Side-chain replacements in a nanobody against a Rhizobium oxidoreductase

A helical leucine, its greasy side chain within reach of a partner protein, marked the site considered here on a molybdopterin-dependent oxidoreductase from Rhizobium leguminosarum. The binder was a nanobody of 115 residues. All structures and effects on binding described below came from computation, and none was measured.

Target sequence: MEITDAQFKNLPHVDLEVKGQDGTIYKYSGVELGRILALASIPIKAQLRGKDIDKFIVALGADGFGAVFSLPEFDTGRFIVADELDGEPIGASDGPLQVISPDDARRSRWVKQLNRITVRKALP

Starting nanobody: QVQLQESGGGLVQPGGSLRLSCAASGSSVSNYTMGWYRQPPGKQREWVATIYTIGYLDYADSVKGRFAISRDNAKNTVYLQMNDLKPEDTAVYYCNALNLDGSSWGQGTQVTVSS

A model of the two together, with the target as the first chain:
């Protein structure tokens, strides 16, 4: 699925604070990734059943980079698709949309220039 | 196109309860992510609660534990049960239907919480 402006603007937004290595607090604002999945009728949380447990999404950036998020991760994961950093639109190198995964040990899944989300199944 | 009509608003004392209704026509509420929004006096419209097509329920922090959104597909209606109402809940409440193509809004119903 492609993320449209109408979908993004009409879902609830949240703020997410992330501490940088220098101690600076950066505030990202955007839509919880789980809400985007729910809008697309992808089962998460209490709606996730055994036949869907092996499903995952691929969040794809404009350069073809993709990161995987399993559906079970959305029970507790704090993933957002951000459009603002510290009250300003995210700059062109990372934005206009960027995945923020604040609880990962590394920023490898912070997909830049996010433009597509696909759902796949691990088992045949 | 879905058309939405809110009802059930009114004047209530703090601590009281109201149930808002959003009756839909032209399409089934089951095809949409249905939401409630509110606009307090002099403020911007803010999100309150959402029920997604898959049945997932989602609430703003300010109303968690006090408000409950539900859907009755047979009556083609979405509800917002509002309990333990506070003066800050005073607003015009709007129903919204959202899918991948866009959104539709109702006309709104006034809720006033005053002693």
């Amino acid at each position: 699925m492609e993320i449209t402006d109408a979908q993004f603007k009409n879902l609830p937004h949240v703020d997410l604070e992330v501490k940088g290595q220098d101690g600076t607090i950066y505030k990202y604002s955007g839509v919880e990734l789980g809400r985007i999945l729910a809008l697309a009728s992808i089962p998460i949380k209490a709606q996730l059943r055994g036949k869907d447990i092996d499903k995952f999404i691929v969040a794809l950036g404009a350069d073809g980079f993709g990161a995987v998020f399993s559906l079970p991760e959305f029970d507790t994961g704090r993933f957002i698709v951000a459009d603002e950093l510290d009250g300003e639109p995210i700059g062109a190198s990372d934005g206009p949309l960027q995945v923020i995964s604040p609880d990962d040990a590394r920023r490898s899944r912070w997909v830049k220039q996010l433009n597509r989300i696909t759902v796949r199944k691990a088992l045949p | 196109q879905v058309q939405l009509q809110e009802s059930g608003g009114g004047l209530v004392q703090p601590g009281g309860s109201l149930r808002l209704s959003c009756a839909a026509s032209g399409s089934s509420v089951s095809n949409y992510t249905m939401g409630w929004y509110r606009q307090p006096p002099g403020k911007q419209r803010e999100w309150v609660a959402t029920i997604y097509t898959i049945g997932y329920l989602d609430y703003a922090d300010s109303v968690k534990g006090r408000f409950a959104i539900s859907r009755d597909n047979a009556k083609n209606t979405v509800y917002l049960q509002m309990n333990d109402l506070k003066p800050e809940d005073t607003a015009v409440y709007y129903c919204n239907a959202l899918n991948l193509d866009g959104s539709s809004w109702g006309q709104g119903t006034q809720v006033t919480v005053s002693s």

Residues were numbered sequentially along each chain, without an antibody numbering scheme. In the starting model, the target's Leu39 was met by residues from each of the nanobody's binding loops: Thr33 in CDR1, Tyr52 in CDR2, and Leu98 and Leu100 in CDR3. Nearby, the nanobody's Asp58 formed a salt bridge with the target's Arg35. Each variant carried one replacement in the nanobody and was compared with the working design, the best found up to that point.

The first replacement, Leu100→Tyr, changed a CDR3 residue that rested against the target's Leu39 and hydrogen-bonded through its backbone to Gln7. It was predicted to be very harmful. No reliable complex emerged, perhaps because a long, rigid ring could not fit where the flexible leucine had. The starting nanobody remained the working design.

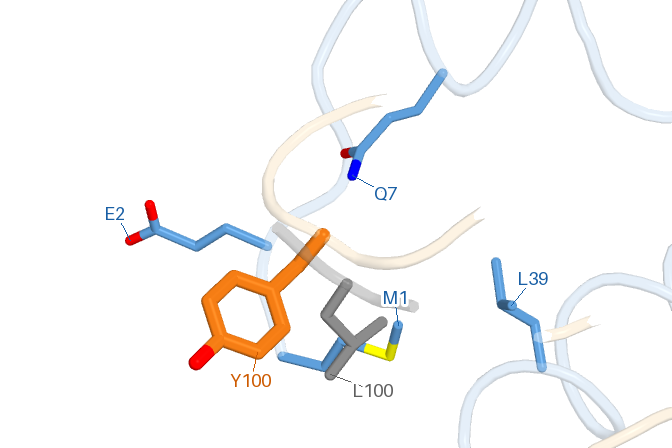
Leu100→Tyr near the target's Met1, Glu2, Gln7 and Leu39, with the old side chain gray, the new one orange and target residues blue. In every panel, a dashed line is a polar contact in that particular model; the text counts only contacts that most of the models share.

Ser103→Ala removed a hydroxyl from a CDR3 residue that only grazed the target's Asn10. Predicted binding improved, and this variant became the working design. Alanine made the same faint contact, so the contacts offered no explanation, although an effect on the loop's shape was possible.

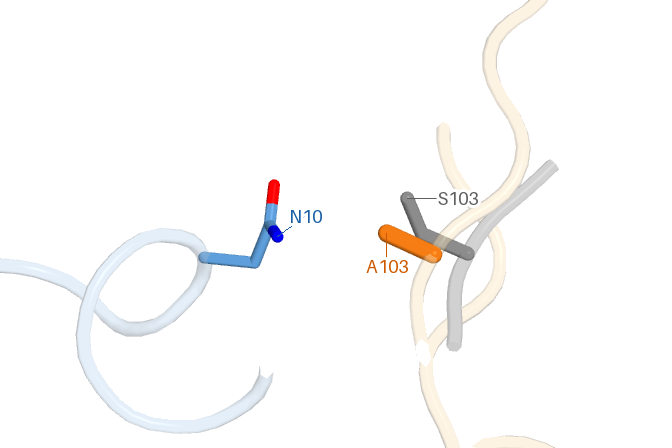
Ser103→Ala beside the target's Asn10.

In CDR1, Thr33→Asn altered a side chain lying against the target's Leu39. By the model, this variant was far less likely to bind, and it was dropped. It had no dependable docking position. Threonine's methyl group probably suited the neighboring leucine better than a polar amide did.

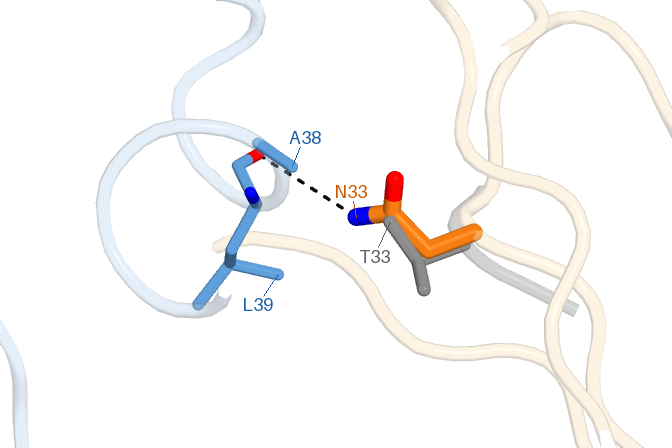
Thr33→Asn near the target's Ala38 and Leu39.

Tyr52→Asn took away a CDR2 ring that covered the target's Ala38 and Leu39. The replacement was predicted to be harmless, though no advance, and tyrosine was retained. The nanobody shifted, with Asn52 hydrogen-bonding to the backbone of the target's Ala38 and touching Ser41. Its Thr33 gained hydrogen bonds to the target's Ser41 and Leu39 backbone, while its Tyr37 traded a hydrogen bond to Asn10 for simple packing. Its Ile54 and Tyr56 lost touch with the target's Ser41 and Lys45, respectively. The new polar contacts apparently offset the losses.

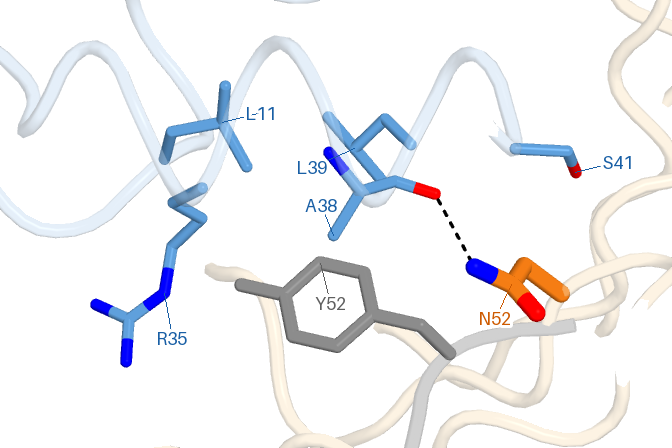
Tyr52→Asn among the target's Leu11, Arg35, Ala38, Leu39 and Ser41.

Ile54→Phe enlarged a CDR2 residue nestled against the target's Ser41 and Gln47. The predicted effect was strongly negative, so isoleucine stayed. The model could not place the variant with confidence, suggesting that this target loop accommodated a compact branched side chain more readily than a broad ring.

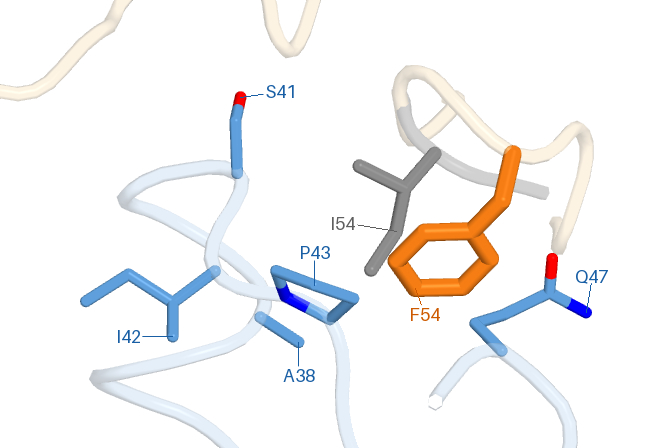
Ile54→Phe near the target's Ala38, Ser41, Ile42, Pro43 and Gln47.

Tyr52→Ser put a very small side chain in place of the ring over the target's Ala38 and Leu39. Predicted binding was greatly reduced, no convincing complex formed, and the variant was discarded. Since asparagine had been tolerated, loss of the ring alone was not the explanation. Serine may have been too short either to cover the helix or to reproduce asparagine's hydrogen bond.

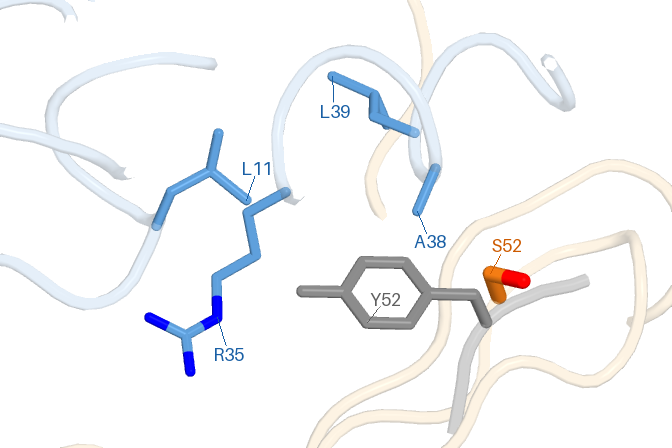
Tyr52→Ser with the target's Leu11, Arg35, Ala38 and Leu39.

Ala103→Thr returned to the CDR3 position that brushed the target's Asn10. This variant was less likely to bind, by the model, and alanine was kept. Threonine pressed more fully against Asn10, and the nanobody's Tyr52 reached the target's Arg35, but its Thr33 lost contact with Leu39. Both serine and threonine had now fared worse than alanine, hinting that the position favored a small side chain without a hydroxyl.

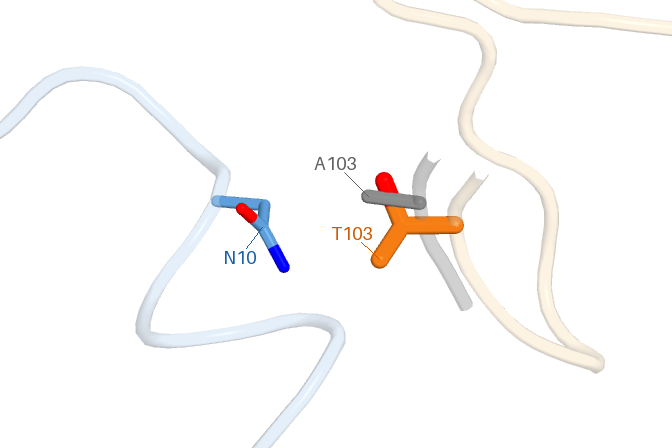
Ala103→Thr beside the target's Asn10.

Asp101→Tyr changed a CDR3 residue that had no persistent contact with the target. It was predicted to be helpful and joined Ala103 in the working design. The tyrosine only skimmed the target's Ala6, too little to account clearly for the gain. Removing a negative charge near the interface may have mattered as much as adding the ring.

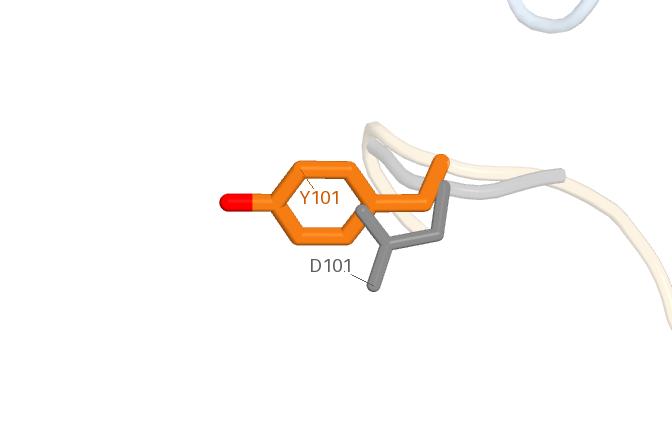
Asp101→Tyr, with no target residue close enough to be drawn.

Tyr56→Leu exchanged a CDR2 ring, which leaned on the target's Lys45, for an aliphatic side chain. The predicted effect was positive, and the replacement was carried forward. Leucine kept the contact with Lys45 and also reached the target's Ile44. Its branched tip plausibly matched the nonpolar surface offered by an isoleucine and the hydrocarbon stem of a lysine.

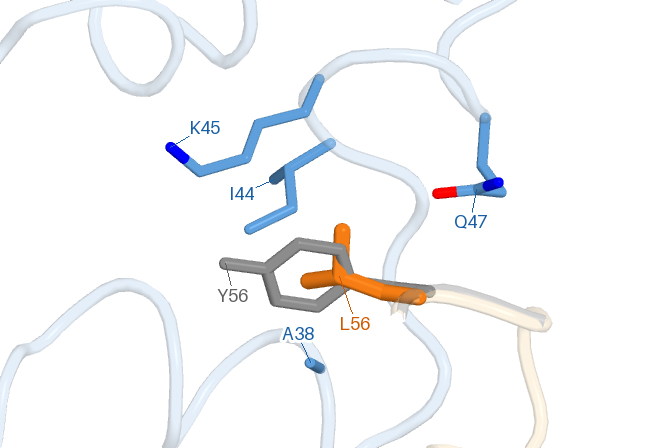
Tyr56→Leu near the target's Ala38, Ile44, Lys45 and Gln47.

At the base of CDR3, Asn96→Arg lengthened a residue that had only glancing contact with the target's Asn10. Predicted binding fell sharply, and the working design stood. No trustworthy pose was found. The asparagine's light contact did not necessarily mean spare room, and a long, charged side chain may have crowded the interface.

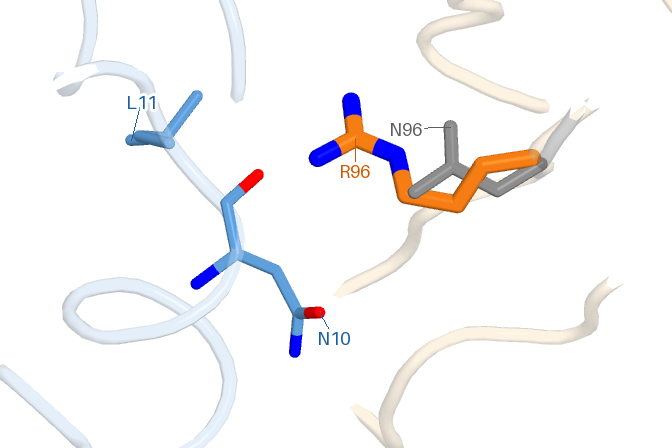
Asn96→Arg, laid onto the earlier design's pose, near the target's Asn10 and Leu11.

Leu98→Asp introduced a negative charge where CDR3 lay against the target's Asn10, Leu11 and Leu39. The model rated this variant much less likely to bind, and it was set aside. It lacked a credible binding arrangement, probably because a carboxylate beside the target's leucines would give up water without gaining a charged partner.

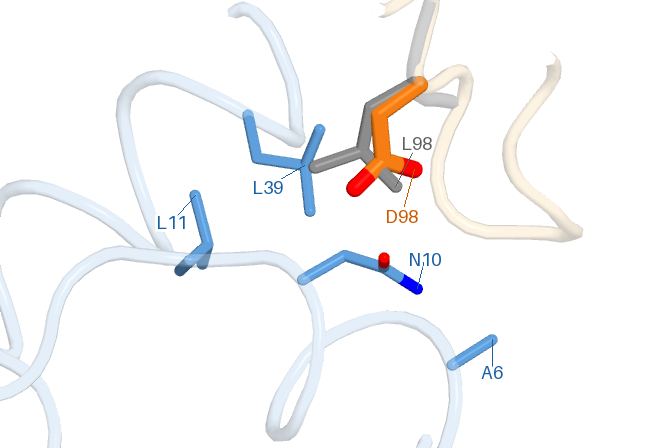
Leu98→Asp, laid onto the earlier design's pose, with the target's Ala6, Asn10, Leu11 and Leu39.

Leu98→Arg placed the opposite charge at the same spot among the target's Asn10, Leu11 and Leu39. It was predicted to be severely harmful and was not kept. Again the complex could not be modelled reliably. Together, these results suggested that the patch disfavored charge of either sign, with arginine's bulk a possible added burden.

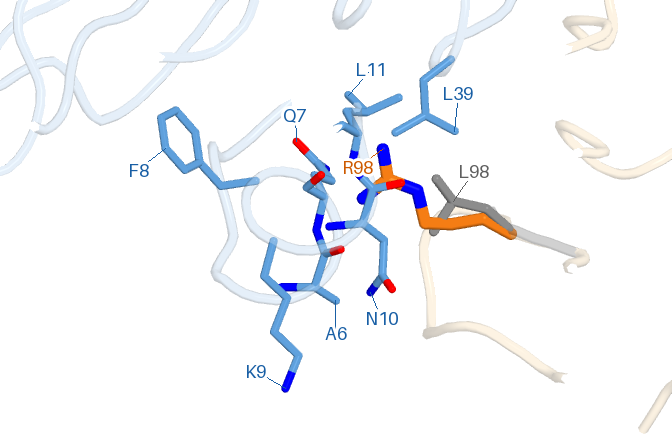
Leu98→Arg, laid onto the earlier design's pose, near the target's Ala6 through Leu11 and Leu39.

Leu98→Ile moved the branch point of that same side chain facing the target's Asn10, Leu11 and Leu39. Predicted binding was essentially unchanged, and leucine remained. Isoleucine held on to Asn10 and Leu39 but no longer reached Leu11. Nonpolar character at about this size therefore seemed more important than exact shape.

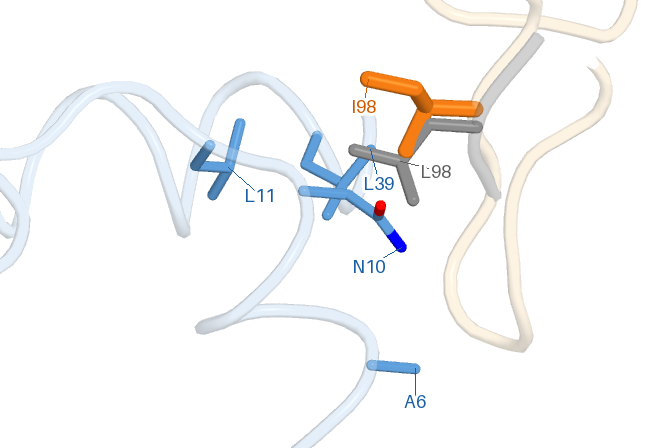
Leu98→Ile with the target's Ala6, Asn10, Leu11 and Leu39.

Thr53→Asn altered the CDR2 residue that hydrogen-bonded to the target's Ser41. The predicted effect was negative, and threonine was retained. Asparagine still made the hydrogen bond, but around the target's Arg35, the nanobody's Trp47 lost its packing while Leu56 and Asp58 gained some. The cause was not obvious, though the longer side chain may have satisfied Ser41 at the cost of a poorer fit elsewhere.

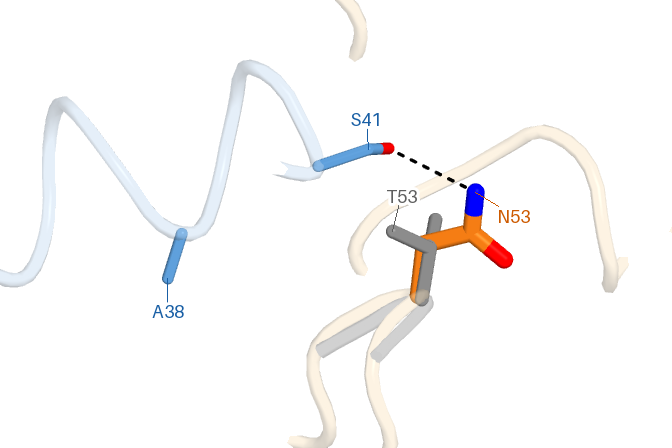
Thr53→Asn near the target's Ala38 and Ser41.

Thr50→Tyr put a large ring at a CDR2 position that had made no lasting contact with the target. This variant was more likely to bind, by the model, and became the working design. Tyr50 hydrogen-bonded to the backbone of the target's Asn10 and settled against Leu11 and Pro12. It appeared to span a gap that threonine could not, with the ring meeting nonpolar side chains and the hydroxyl finding a polar partner.

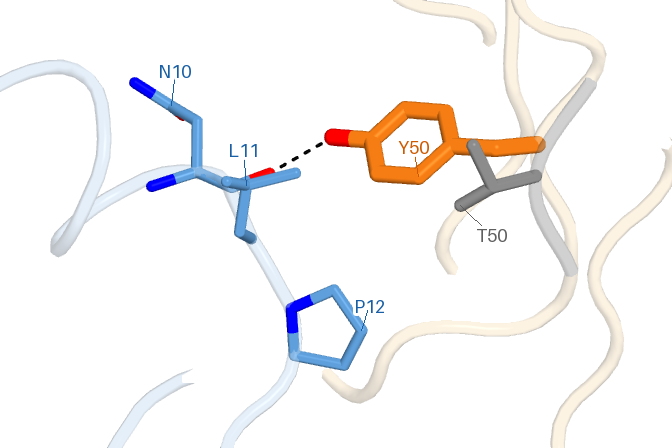
Thr50→Tyr with the target's Asn10, Leu11 and Pro12.

Leu100→Ser shrank a CDR3 residue that by then touched the target's Leu39 and Ala40 and hydrogen-bonded through its backbone to Thr4. Predicted binding was reduced, so leucine stayed. Serine instead touched the target's Met1, and its backbone bonded to Gln7. The nanobody's Thr33 regained contact with the target's Leu39, but its Tyr37 and Tyr50 lost their hydrogen bonds to Asn10, and its Ile54 left Ala38. Taken with the tyrosine variant, this suggested that a medium-sized nonpolar side chain here helped seat the whole nanobody.

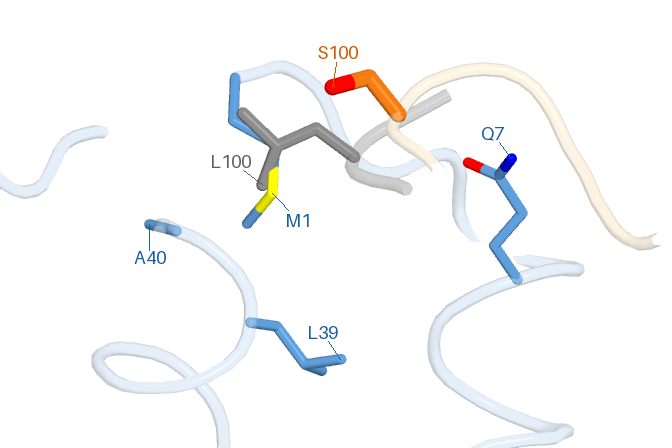
Leu100→Ser near the target's Met1, Gln7, Leu39 and Ala40.

Asn99→Ile made a polar CDR3 residue hydrophobic at a position just brushing the target's Leu39. It was predicted to be highly harmful and was rejected. Ile99 formed a hydrogen bond from its backbone to the target's Gln7, but the nanobody's Tyr50 lost its bond to Asn10, and its Ile54 and Leu56 parted from Ala38 and Lys45, respectively. Such distant losses suggested that asparagine had supported a loop shape on which the overall fit depended.

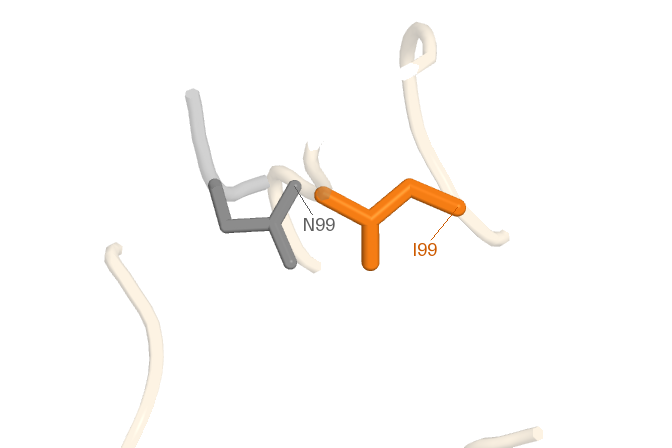
Asn99→Ile, with the old binder laid onto the new pose and no target residue close enough to be drawn.

Tyr52→Glu brought a negative charge to the CDR2 position over the target's Ala38 and Leu39. The predicted effect was large and negative, and tyrosine was kept. The model found no secure placement. Unlike asparagine's amide, a carboxylate could not donate a hydrogen bond to the target's backbone, and unlike tyrosine it offered little nonpolar cover.

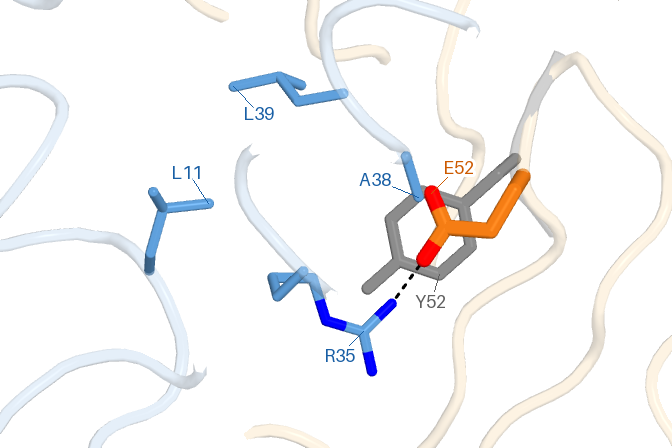
Tyr52→Glu with the target's Leu11, Arg35, Ala38 and Leu39.

The best design overall combined Thr50→Tyr, Tyr56→Leu, Asp101→Tyr and Ser103→Ala. By the model, it was far more likely to bind than the starting nanobody, and its interface was predicted with confidence.

Final nanobody: QVQLQESGGGLVQPGGSLRLSCAASGSSVSNYTMGWYRQPPGKQREWVAYIYTIGLLDYADSVKGRFAISRDNAKNTVYLQMNDLKPEDTAVYYCNALNLYGASWGQGTQVTVSS

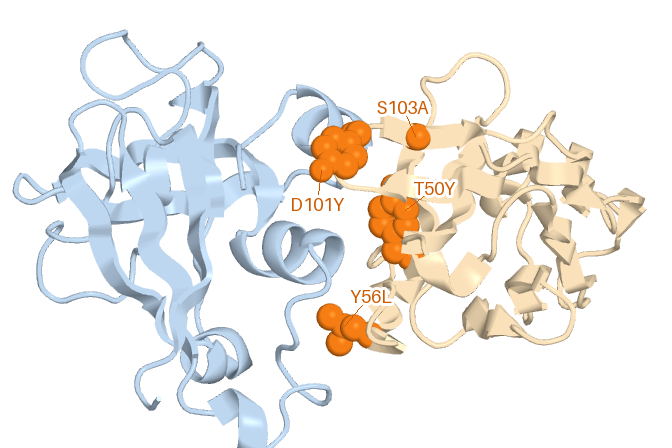
The final complex, with the target pale blue, the nanobody pale orange and the side chains that differ from the start as orange spheres.

Against this target, the predictions favored nonpolar cover around its Leu39, supplied by the nanobody's leucine or isoleucine at 98, leucine at 100 and tyrosine at 52, where asparagine also served in a shifted pose. On one flank, they favored tyrosine at 50, long enough to join the framework's Tyr37 in hydrogen-bonding to the backbone of the target's Asn10 while covering Leu11 and Pro12. On the other, the target's loop from Ser41 to Gln47 was best met by threonine at 53, isoleucine at 54 and leucine at 56. The nanobody's Trp47, against the target's Pro12 and Arg35, and its Asp58, paired with Arg35, completed the modelled interface but were never varied.

At the nanobody's margins, the predictions preferred tyrosine at 101 and alanine at 103, along with the original Thr33, Asn96 and Asn99. They disfavored either charge at 98, glutamate at 52, arginine at 96, the larger rings tried at 54 and 100, and serine at 52 or 100. Added bulk was predicted to help where it reached unused target surface, while even a lightly touching residue could be costly to replace.